Researcher: How does an antibody grip a surface crowded with aspartates and glutamates, yet interrupted by arginines and small greasy patches? That is the problem posed by this site on an ADF-H domain-containing protein from Nocardia.

The target sequence is MHLSLDSAHGELDDFLADRVPNRYVRLRLRDEHTISPMDDGVAASFDDLLDDLPEAEACWVLVHFGYADSDGDRIIEPVILSWAPPAMRGSAGAQLVLGARDIALRLTEPVPQILLTRRMSHQDVAQFLRSRH

The starting antibody Fv is VH: DVQLQESGPSLVKPSQTLSLTCSVTGDSITNYSWSWIRKFPGNRLEYMGYVSVRGNTNYNPSLKSRISITRDTSKNQYYLDLNSVTTEDTATYYCANRNGNYWGQGTLVTVSA VL: DIVLTQSPATLSVTPGNSVSLSCRASQSIGNLLHWYQQKSHESPRLLIKFASRLLSGIPSRFSGSGSGTDFTLSINSVETEDFGMYFCQQALRVIFTFGGGTKLEIK

Folding the sequences together gives this model.
């Protein structure tokens, strides 16, 4: 079973073309079968992007995540952040995983998913990504 | 379909506060970031700032000491307050979502004694 | 501050001819540039996002190109409804800036 991304193709293509730190696309489940965009742009900081996560709605955030690797080199890496507010954690999990899979397939490159069931700072995400290498 | 409409006074005296309302219909204001933009005589556009999805604000540094953007989610409205206006603040003021897909019609505000 | 310089300031054209409008950024902004049209007594209308992405409902005679610092809006076979102001906008910084605009007018 696949969720439809028909209404988001443009935003996803723009995201892939604009590989700058904190470039983002926010997506929500519009109905049981469709993922649609909420907004896109460049955030002031990664932490500001997290502060804008919805309190009553699950969503996905694609972001070009900028950090320094263990050698100090600057890396910009696409990441899918899957968000479920606390009230929806038990009910949204399967849809978040399914949606992230369908988004990653559309992006045509490997993109790590990070499930945000708890607070993660920029440093937490950077450490997670470093540990995968 | 999302629609935006500006409202407020068309004439403001120098040193007063310019206060505008943007009324949004067709979607919840909690789904987007919302901006104020102004167009001066002579066709220069200035991005004034925005309020984010969760209510955080970012302001143009040239206005930071004078500008406030707030919202009332229960009324589906957001607001511009610009303090201590001068004749140089005479412009057409627009509300818009941050992505630029939806704009109000604009409202001319003249600052004059 | 990212400064956008639009040229020419005014472009006079006979309907049916094609034109190109220039926007130059003071530093690289990748593809993070948008184009707006504004006719007299109307609000700005977004034409093109991210340098080249034509929005739904915008006539196909409009196109955008460029990246980095140099960007072009092209109108193939200008029609009478196309006359007005055209602005570019950078979307790299949190606080957007606009170019000074190009006025497209009838020759």
């Amino acid at each position: 079973m696949h969720l439809s991304l028909d209404s988001a193709h443009g935003e996803l293509d723009d995201f892939l073309a604009d590989r700058v730190p904190n470039r983002y696309v926010r997506l929500r489940l519009r109905d049981e079968h469709t993922i649609s965009p909420m907004d896109d742009g460049v955030a002031a900081s990664f932490d500001d992007l997290l502060d804008d996560l919805p309190e009553a709605e699950a969503c996905w955030v694609l972001v070009h995540f900028g950090y320094a690797d263990s050698d100090g080199d600057r890396i910009i890496e696409p990441v899918i952040l899957s968000w479920a507010p606390p009230a929806m954690r038990g009910s949204a999990g399967a849809q978040l995983v399914l949606g992230a899979r369908d988004i990653a397939l559309r992006l045509t490159e490997p993109v790590p998913q990070i499930l945000l069931t708890r607070r993660m700072s920029h440093q937490d995400v950077a450490q997670f990504l470093r540990s995968r290498h | 379909d999302v629609q935006l409409q500006e409202s407020g006074p068309s004439l403001v005296k120098p040193s007063q506060t310019l206060s505008l309302t943007c009324s949004v219909t067709g979607d919840s204001i909690t789904n987007y970031s919302w901006s104020w933009i102004r167009k001066f005589p002579g066709n220069r556009l200035e991005y004034m700032g925005y309020v984010s999805v969760r209510g955080n604000t970012n302001y143009n540094p040239s206005l930071k000491s004078r500008i406030s953007i707030t919202r009332d989610t229960s009324k589906n409205q957001y607001y511009l307050d610009l303090n201590s206006v001068t004749t140089e603040d005479t412009a057409t003021y627009y509300c818009a979502n941050r992505n630029g897909n939806y704009w109000g019609q604009g409202t001319l505000v003249t600052v004059s004694a | 501050d990212i400064v956008l310089t639009q040229s020419p300031a005014t472009l006079s054209v006979t309907p049916g001819n094609s034109v190109s409008l220039s926007c130059r950024a003071s530093q690289s902004i990748g593809n993070l540039l948008h184009w707006y049209q504004q006719k007299s007594h109307e609000s700005p209308r977004l034409l093109i996002k991210f340098a080249s992405r034509l929005l739904s409902g915008i006539p196909s005679r409009f196109s955008g190109s460029g990246s980095g610092t140099d960007f072009t809006l092209s109108i193939n076979s200008v029609e009478t409804e196309d006359f007005g102001m055209y602005f570019c906008q950078q979307a790299l910084r949190v606080i957007f800036t606009f170019g000074g605009g190009t006025k497209l007018e009838i020759k």

Modeller: Burying those charges costs them their water, so a binder must offer something in return. All structures and binding effects here are model predictions, and experiments might show otherwise. Numbering runs sequentially along each chain, with no antibody scheme. The starting design is our first reference, and each new design modifies the current reference.

Researcher: What does heavy-chain Asn56Arg do, in CDR-H2?

Modeller: It is predicted to be tolerated, with little change in binding. Asn56 only grazes target Asp51, whereas arginine rests against it and forms salt bridges with target Asp48 and Asp51. Desolvating and ordering the long side chain may cancel the benefit. The reference stays.

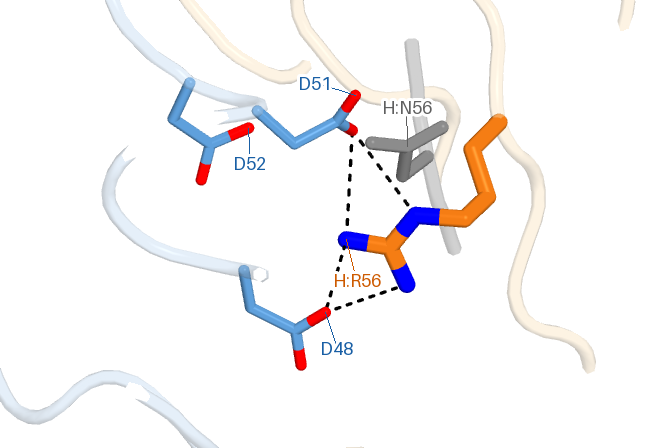
Heavy-chain Asn56Arg beside target Asp48, Asp51 and Asp52, with the old side chain gray, the new one orange and target residues blue. These views use one predicted model apiece and draw its polar contacts as dashes; the description keeps to bonds found in a majority of the models.

Researcher: And heavy-chain Arg98Gly/light-chain Arg53Tyr?

Modeller: Predicted binding is far weaker, and the pair is dropped. Heavy-chain Arg98, in CDR-H3, has no consistent target contact, while light-chain Arg53, in CDR-L2, forms a salt bridge with Asp14 on a target helix. The variant has no reliable docking arrangement. Lost charge or a loosened loop could be responsible, but the replacements cannot be judged separately.

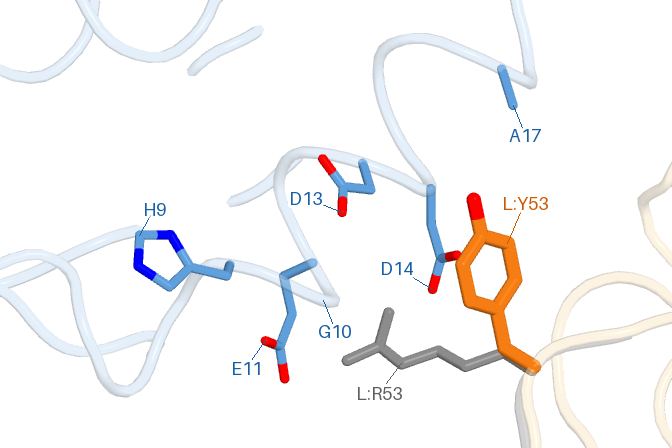
Light-chain Arg53Tyr, with the variant laid onto the earlier pose, near target Gly10, Glu11 and Asp14.

Researcher: What about heavy-chain Arg54Glu, in CDR-H2?

Modeller: That is predicted to be severely damaging, so arginine stays. It lies against target Asp51 and Leu53, hydrogen-bonds to the Leu53 backbone and pairs with target Glu55. Glutamate yields no trustworthy pose, plausibly because the neighbouring acids repel it.

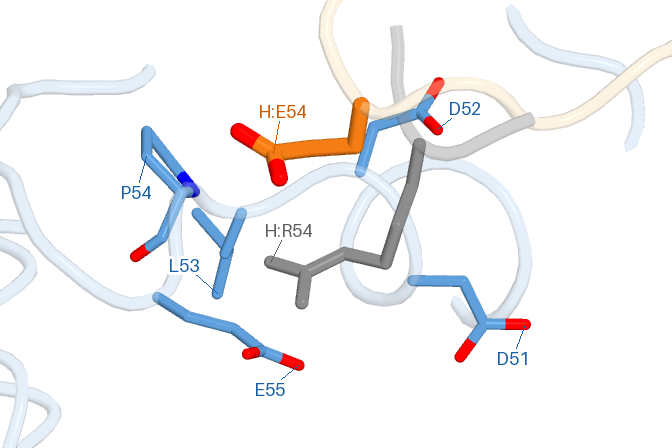
Heavy-chain Arg54Glu beside the target stretch from Asp51 to Glu55.

Researcher: How does light-chain Phe50Arg fare, in CDR-L2?

Modeller: It is a much poorer predicted binder and is discarded. The phenylalanine ring sits against target Arg23 and Asp40, while the variant cannot be placed with confidence. Arginine might suit Asp40, but it probably sacrifices the ring's packing and brings positive charge near Arg23.

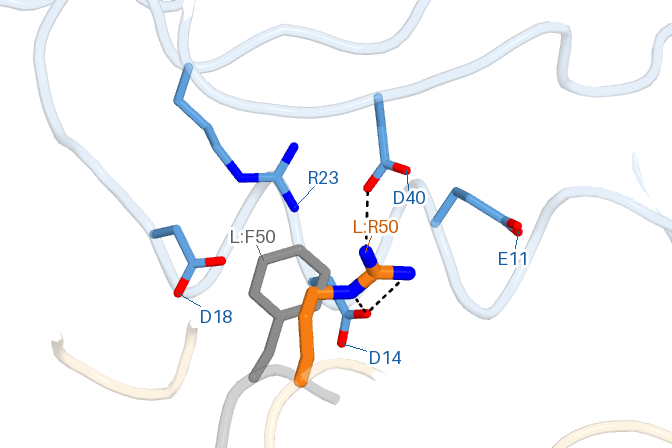
Light-chain Phe50Arg near target Asp18, Arg23 and Asp40.

Researcher: And light-chain Arg53Lys?

Modeller: This replacement is predicted to be harmless, though no real gain. Lysine keeps the packing and salt bridge with target Asp14, suggesting that either positive group can serve. Light-chain Val94 loses touch with target Ala44 at no evident cost. The reference keeps arginine.

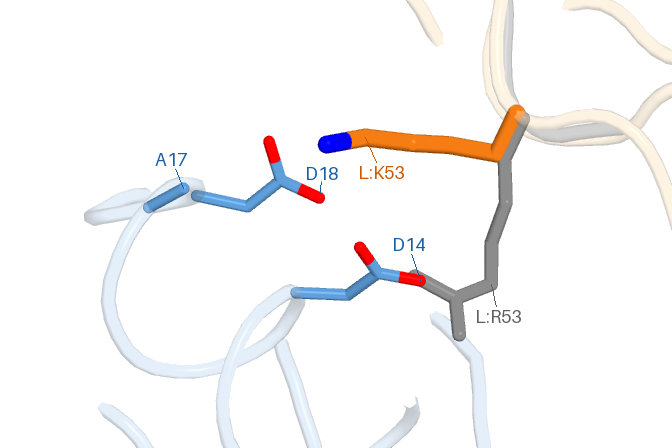
Light-chain Arg53Lys, with the old binder laid onto the new pose, near target Asp14, Ala17 and Asp18.

Researcher: What happens with light-chain Leu32Thr, in CDR-L1?

Modeller: It is predicted to boost binding, and this design becomes the reference. Both side chains lean on Val42 in a target strand. Light-chain Arg53 now also touches target Glu11, while light-chain Val94 leaves target Ala44. The smaller threonine may let the light chain settle differently.

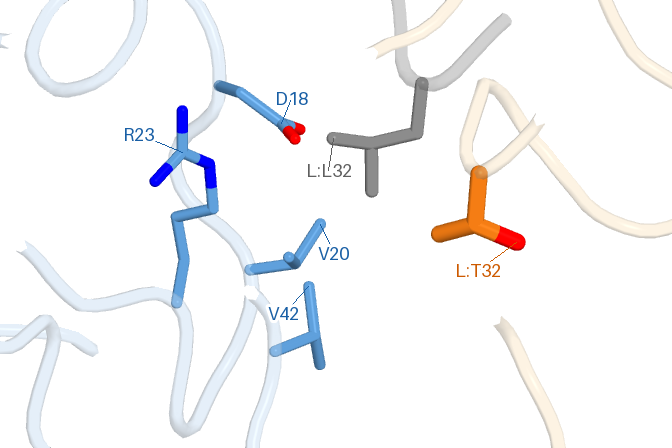
Light-chain Leu32Thr near target Val20, Arg23 and Val42.

Researcher: What of heavy-chain Tyr32Val, in CDR-H1?

Modeller: Predicted binding is weaker, so tyrosine remains. Its ring lies on target Met38, whereas valine merely brushes target Arg26. Heavy-chain Asp27 also loses its salt bridge to target Arg28, and heavy-chain Asn31 loses its backbone hydrogen bond to target Arg26 and its packing on Met38. The ring seems to help position the whole loop.

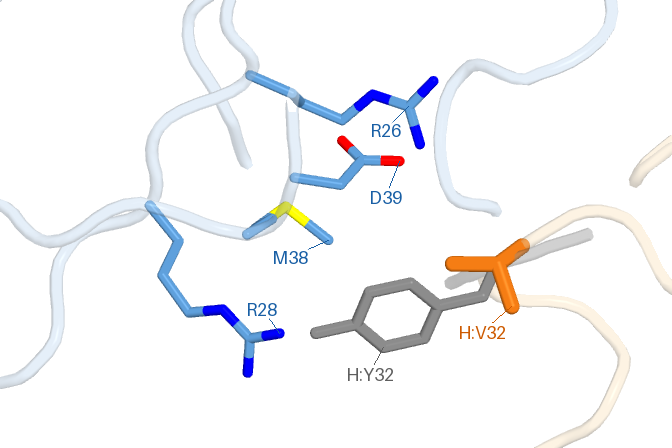
Heavy-chain Tyr32Val near target Arg26, Arg28 and Met38.

Researcher: And light-chain Arg53Leu?

Modeller: It is predicted to diminish binding sharply and is not kept. In the current reference, arginine forms salt bridges with target Glu11, Asp14 and Asp40, despite lying close to target Arg23. Leucine cannot compensate those acids, and no dependable pose emerges. Since lysine is tolerated, charge looks like the requirement.

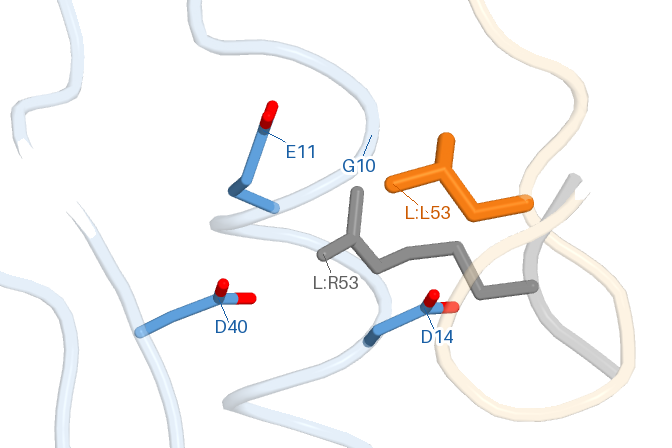
Light-chain Arg53Leu near target Glu11, Asp14 and Asp40.

Researcher: How about heavy-chain Thr30Leu, in CDR-H1?

Modeller: This is a better predicted binder and our new reference. Either residue rests against Glu55 in a target loop and shares a backbone-to-backbone hydrogen bond with it. Heavy-chain Asn31 gains a hydrogen bond to target Glu57. Leucine may cover the nonpolar stem of Glu55 better, though its own contacts do not explain the gain.

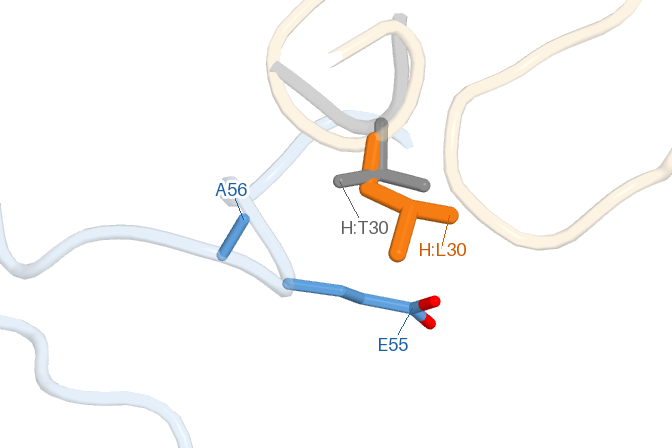
Heavy-chain Thr30Leu beside target Glu55 and Ala56.

Researcher: What does heavy-chain Asn101Arg do, in CDR-H3?

Modeller: It is predicted to be very harmful, so asparagine stays. Asn101 skims target Asp39, and arginine only skims target Met38, gaining no salt bridge. Meanwhile, heavy-chain Asn99 loses hydrogen bonds to target Tyr24 and the Asp40 backbone, and heavy-chain Val53 loses its backbone hydrogen bond to target Asp52. The bulkier residue may displace the loop.

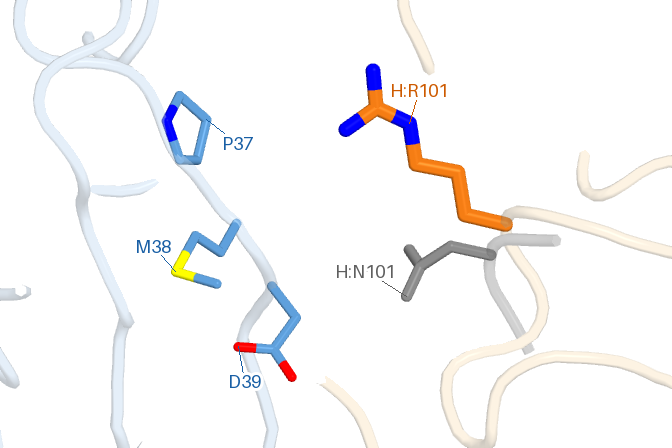
Heavy-chain Asn101Arg near target Pro37, Met38 and Asp39.

Researcher: And heavy-chain Arg98Lys/light-chain Asn31Ser?

Modeller: Together they are predicted to be advantageous, and both enter the reference. Heavy-chain Lys98 forms a salt bridge with target Asp52, where arginine has no stable partner. Light-chain Ser31, in CDR-L1, preserves asparagine's hydrogen bond to target Asp18. Light-chain Arg53 and Leu92 gain packing on target Gly10 and Val42, respectively. The new salt bridge is a plausible cause, but neither replacement appears alone.

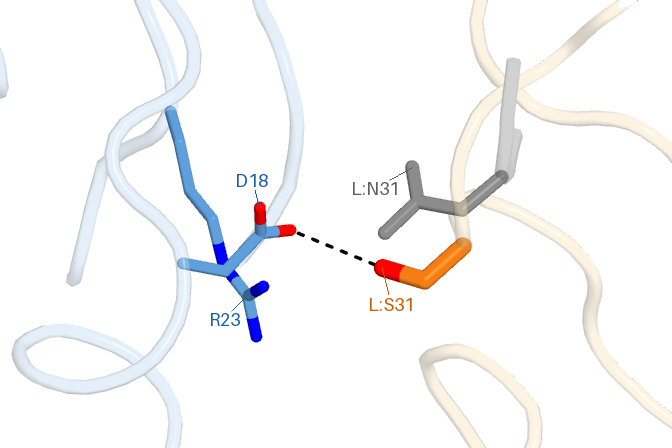
Light-chain Asn31Ser near target Asp18 and Arg23.

Researcher: What comes of heavy-chain Ser52Gly, in CDR-H2?

Modeller: It is predicted to diminish binding, leaving the reference unchanged. Serine nestles against target Asp51, while glycine hardly reaches target Asp52. Hydrogen bonds to Asp51 vanish from heavy-chain Asn56 and the backbones of heavy-chain Val53 and Arg54. New packing between heavy-chain Leu30 and target Ala56 does not compensate. Glycine probably makes the loop too flexible.

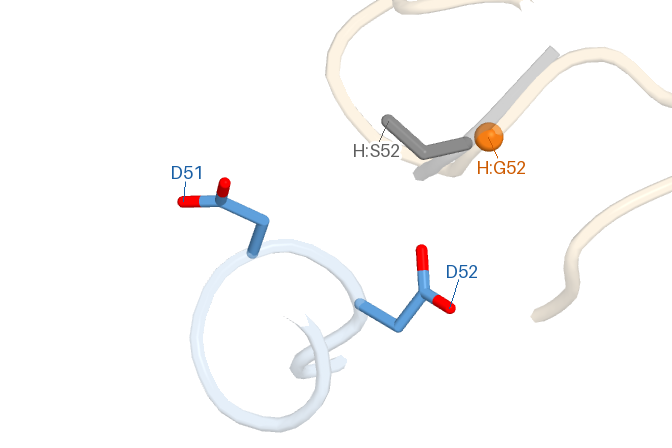
Heavy-chain Ser52Gly beside target Asp51 and Asp52.

Researcher: And light-chain Lys49Thr, in the framework?

Modeller: Predicted binding is much weaker, and lysine is retained. It binds target Asp40 through both a salt bridge and a hydrogen bond to the backbone. Threonine, short and neutral, makes no lasting contact. Light-chain Phe50 also slips off target Arg23, and heavy-chain Val53 and Arg54 lose their backbone bonds to target Asp51, suggesting that this lysine steadies the whole interface.

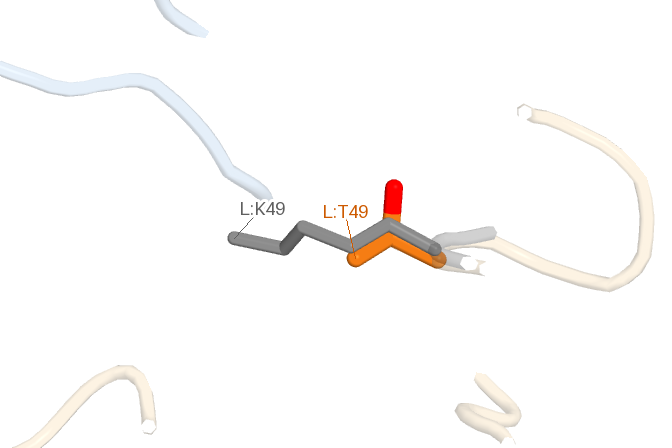
Light-chain Lys49Thr, with the old binder laid onto the new pose and no target residue close enough to draw.

Researcher: What about heavy-chain Val53Phe/light-chain Phe50Ile?

Modeller: The combination is predicted to be highly damaging and is set aside. Heavy-chain Val53 bonds backbone to backbone with target Asp51 and fits against target Asp52, Pro54 and Glu55. Light-chain Phe50 covers target Arg23, Asp40 and Gly41. No credible pose remains. Crowding at the first position or losing the flat ring at the second could each explain it.

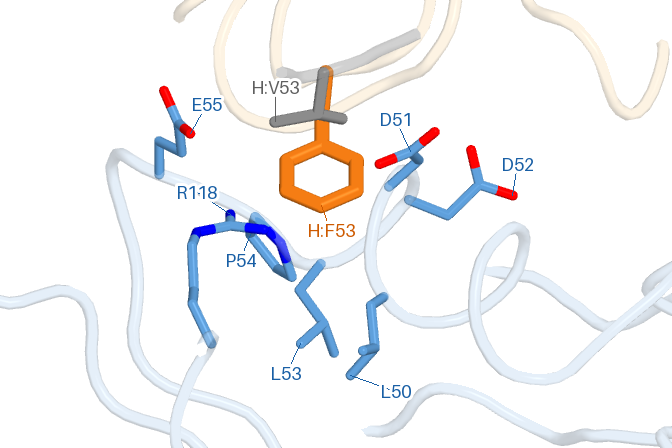
Heavy-chain Val53Phe, with the variant laid onto the earlier pose, near target Asp51, Asp52, Pro54 and Glu55.

Researcher: Which design is best overall?

Modeller: The one carrying heavy-chain Thr30Leu/Arg98Lys and light-chain Asn31Ser/Leu32Thr. Its predicted binding is far stronger than the starting design's, and its interface is modelled with confidence.

Its sequence is VH: DVQLQESGPSLVKPSQTLSLTCSVTGDSILNYSWSWIRKFPGNRLEYMGYVSVRGNTNYNPSLKSRISITRDTSKNQYYLDLNSVTTEDTATYYCANKNGNYWGQGTLVTVSA VL: DIVLTQSPATLSVTPGNSVSLSCRASQSIGSTLHWYQQKSHESPRLLIKFASRLLSGIPSRFSGSGSGTDFTLSINSVETEDFGMYFCQQALRVIFTFGGGTKLEIK

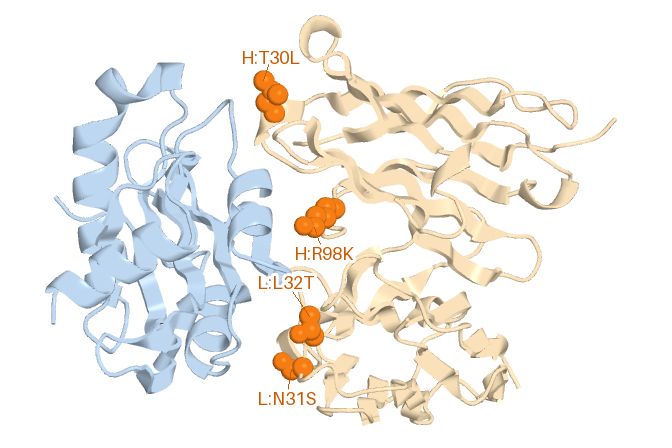
The whole final complex, with the target pale blue, the binder pale orange and side chains that differ from the start as orange spheres.

Researcher: So what does this target want from a binder?

Modeller: The predictions favor precisely placed positive charges. Light-chain Lys49 meets target Asp40, and light-chain position 53 takes arginine or lysine toward target Asp14. Heavy-chain Arg54 pairs with target Asp51 in the final model, and heavy-chain Lys98 with target Asp52.

They also favor rings at light-chain 50, against target Arg23, and heavy-chain 32, against target Met38. Compact light-chain Thr32 suits target Val42, and nonpolar heavy-chain Leu30 suits target Glu55. Heavy-chain Ser52, Val53 and Asn99 support the hydrogen-bond network.

They argue against removing or reversing the key charges, replacing those rings or putting glycine at heavy-chain 52. Extra positive charge is no general remedy: arginine is predicted to add nothing at heavy-chain 56 and to weaken binding greatly at heavy-chain 101 or light-chain 50.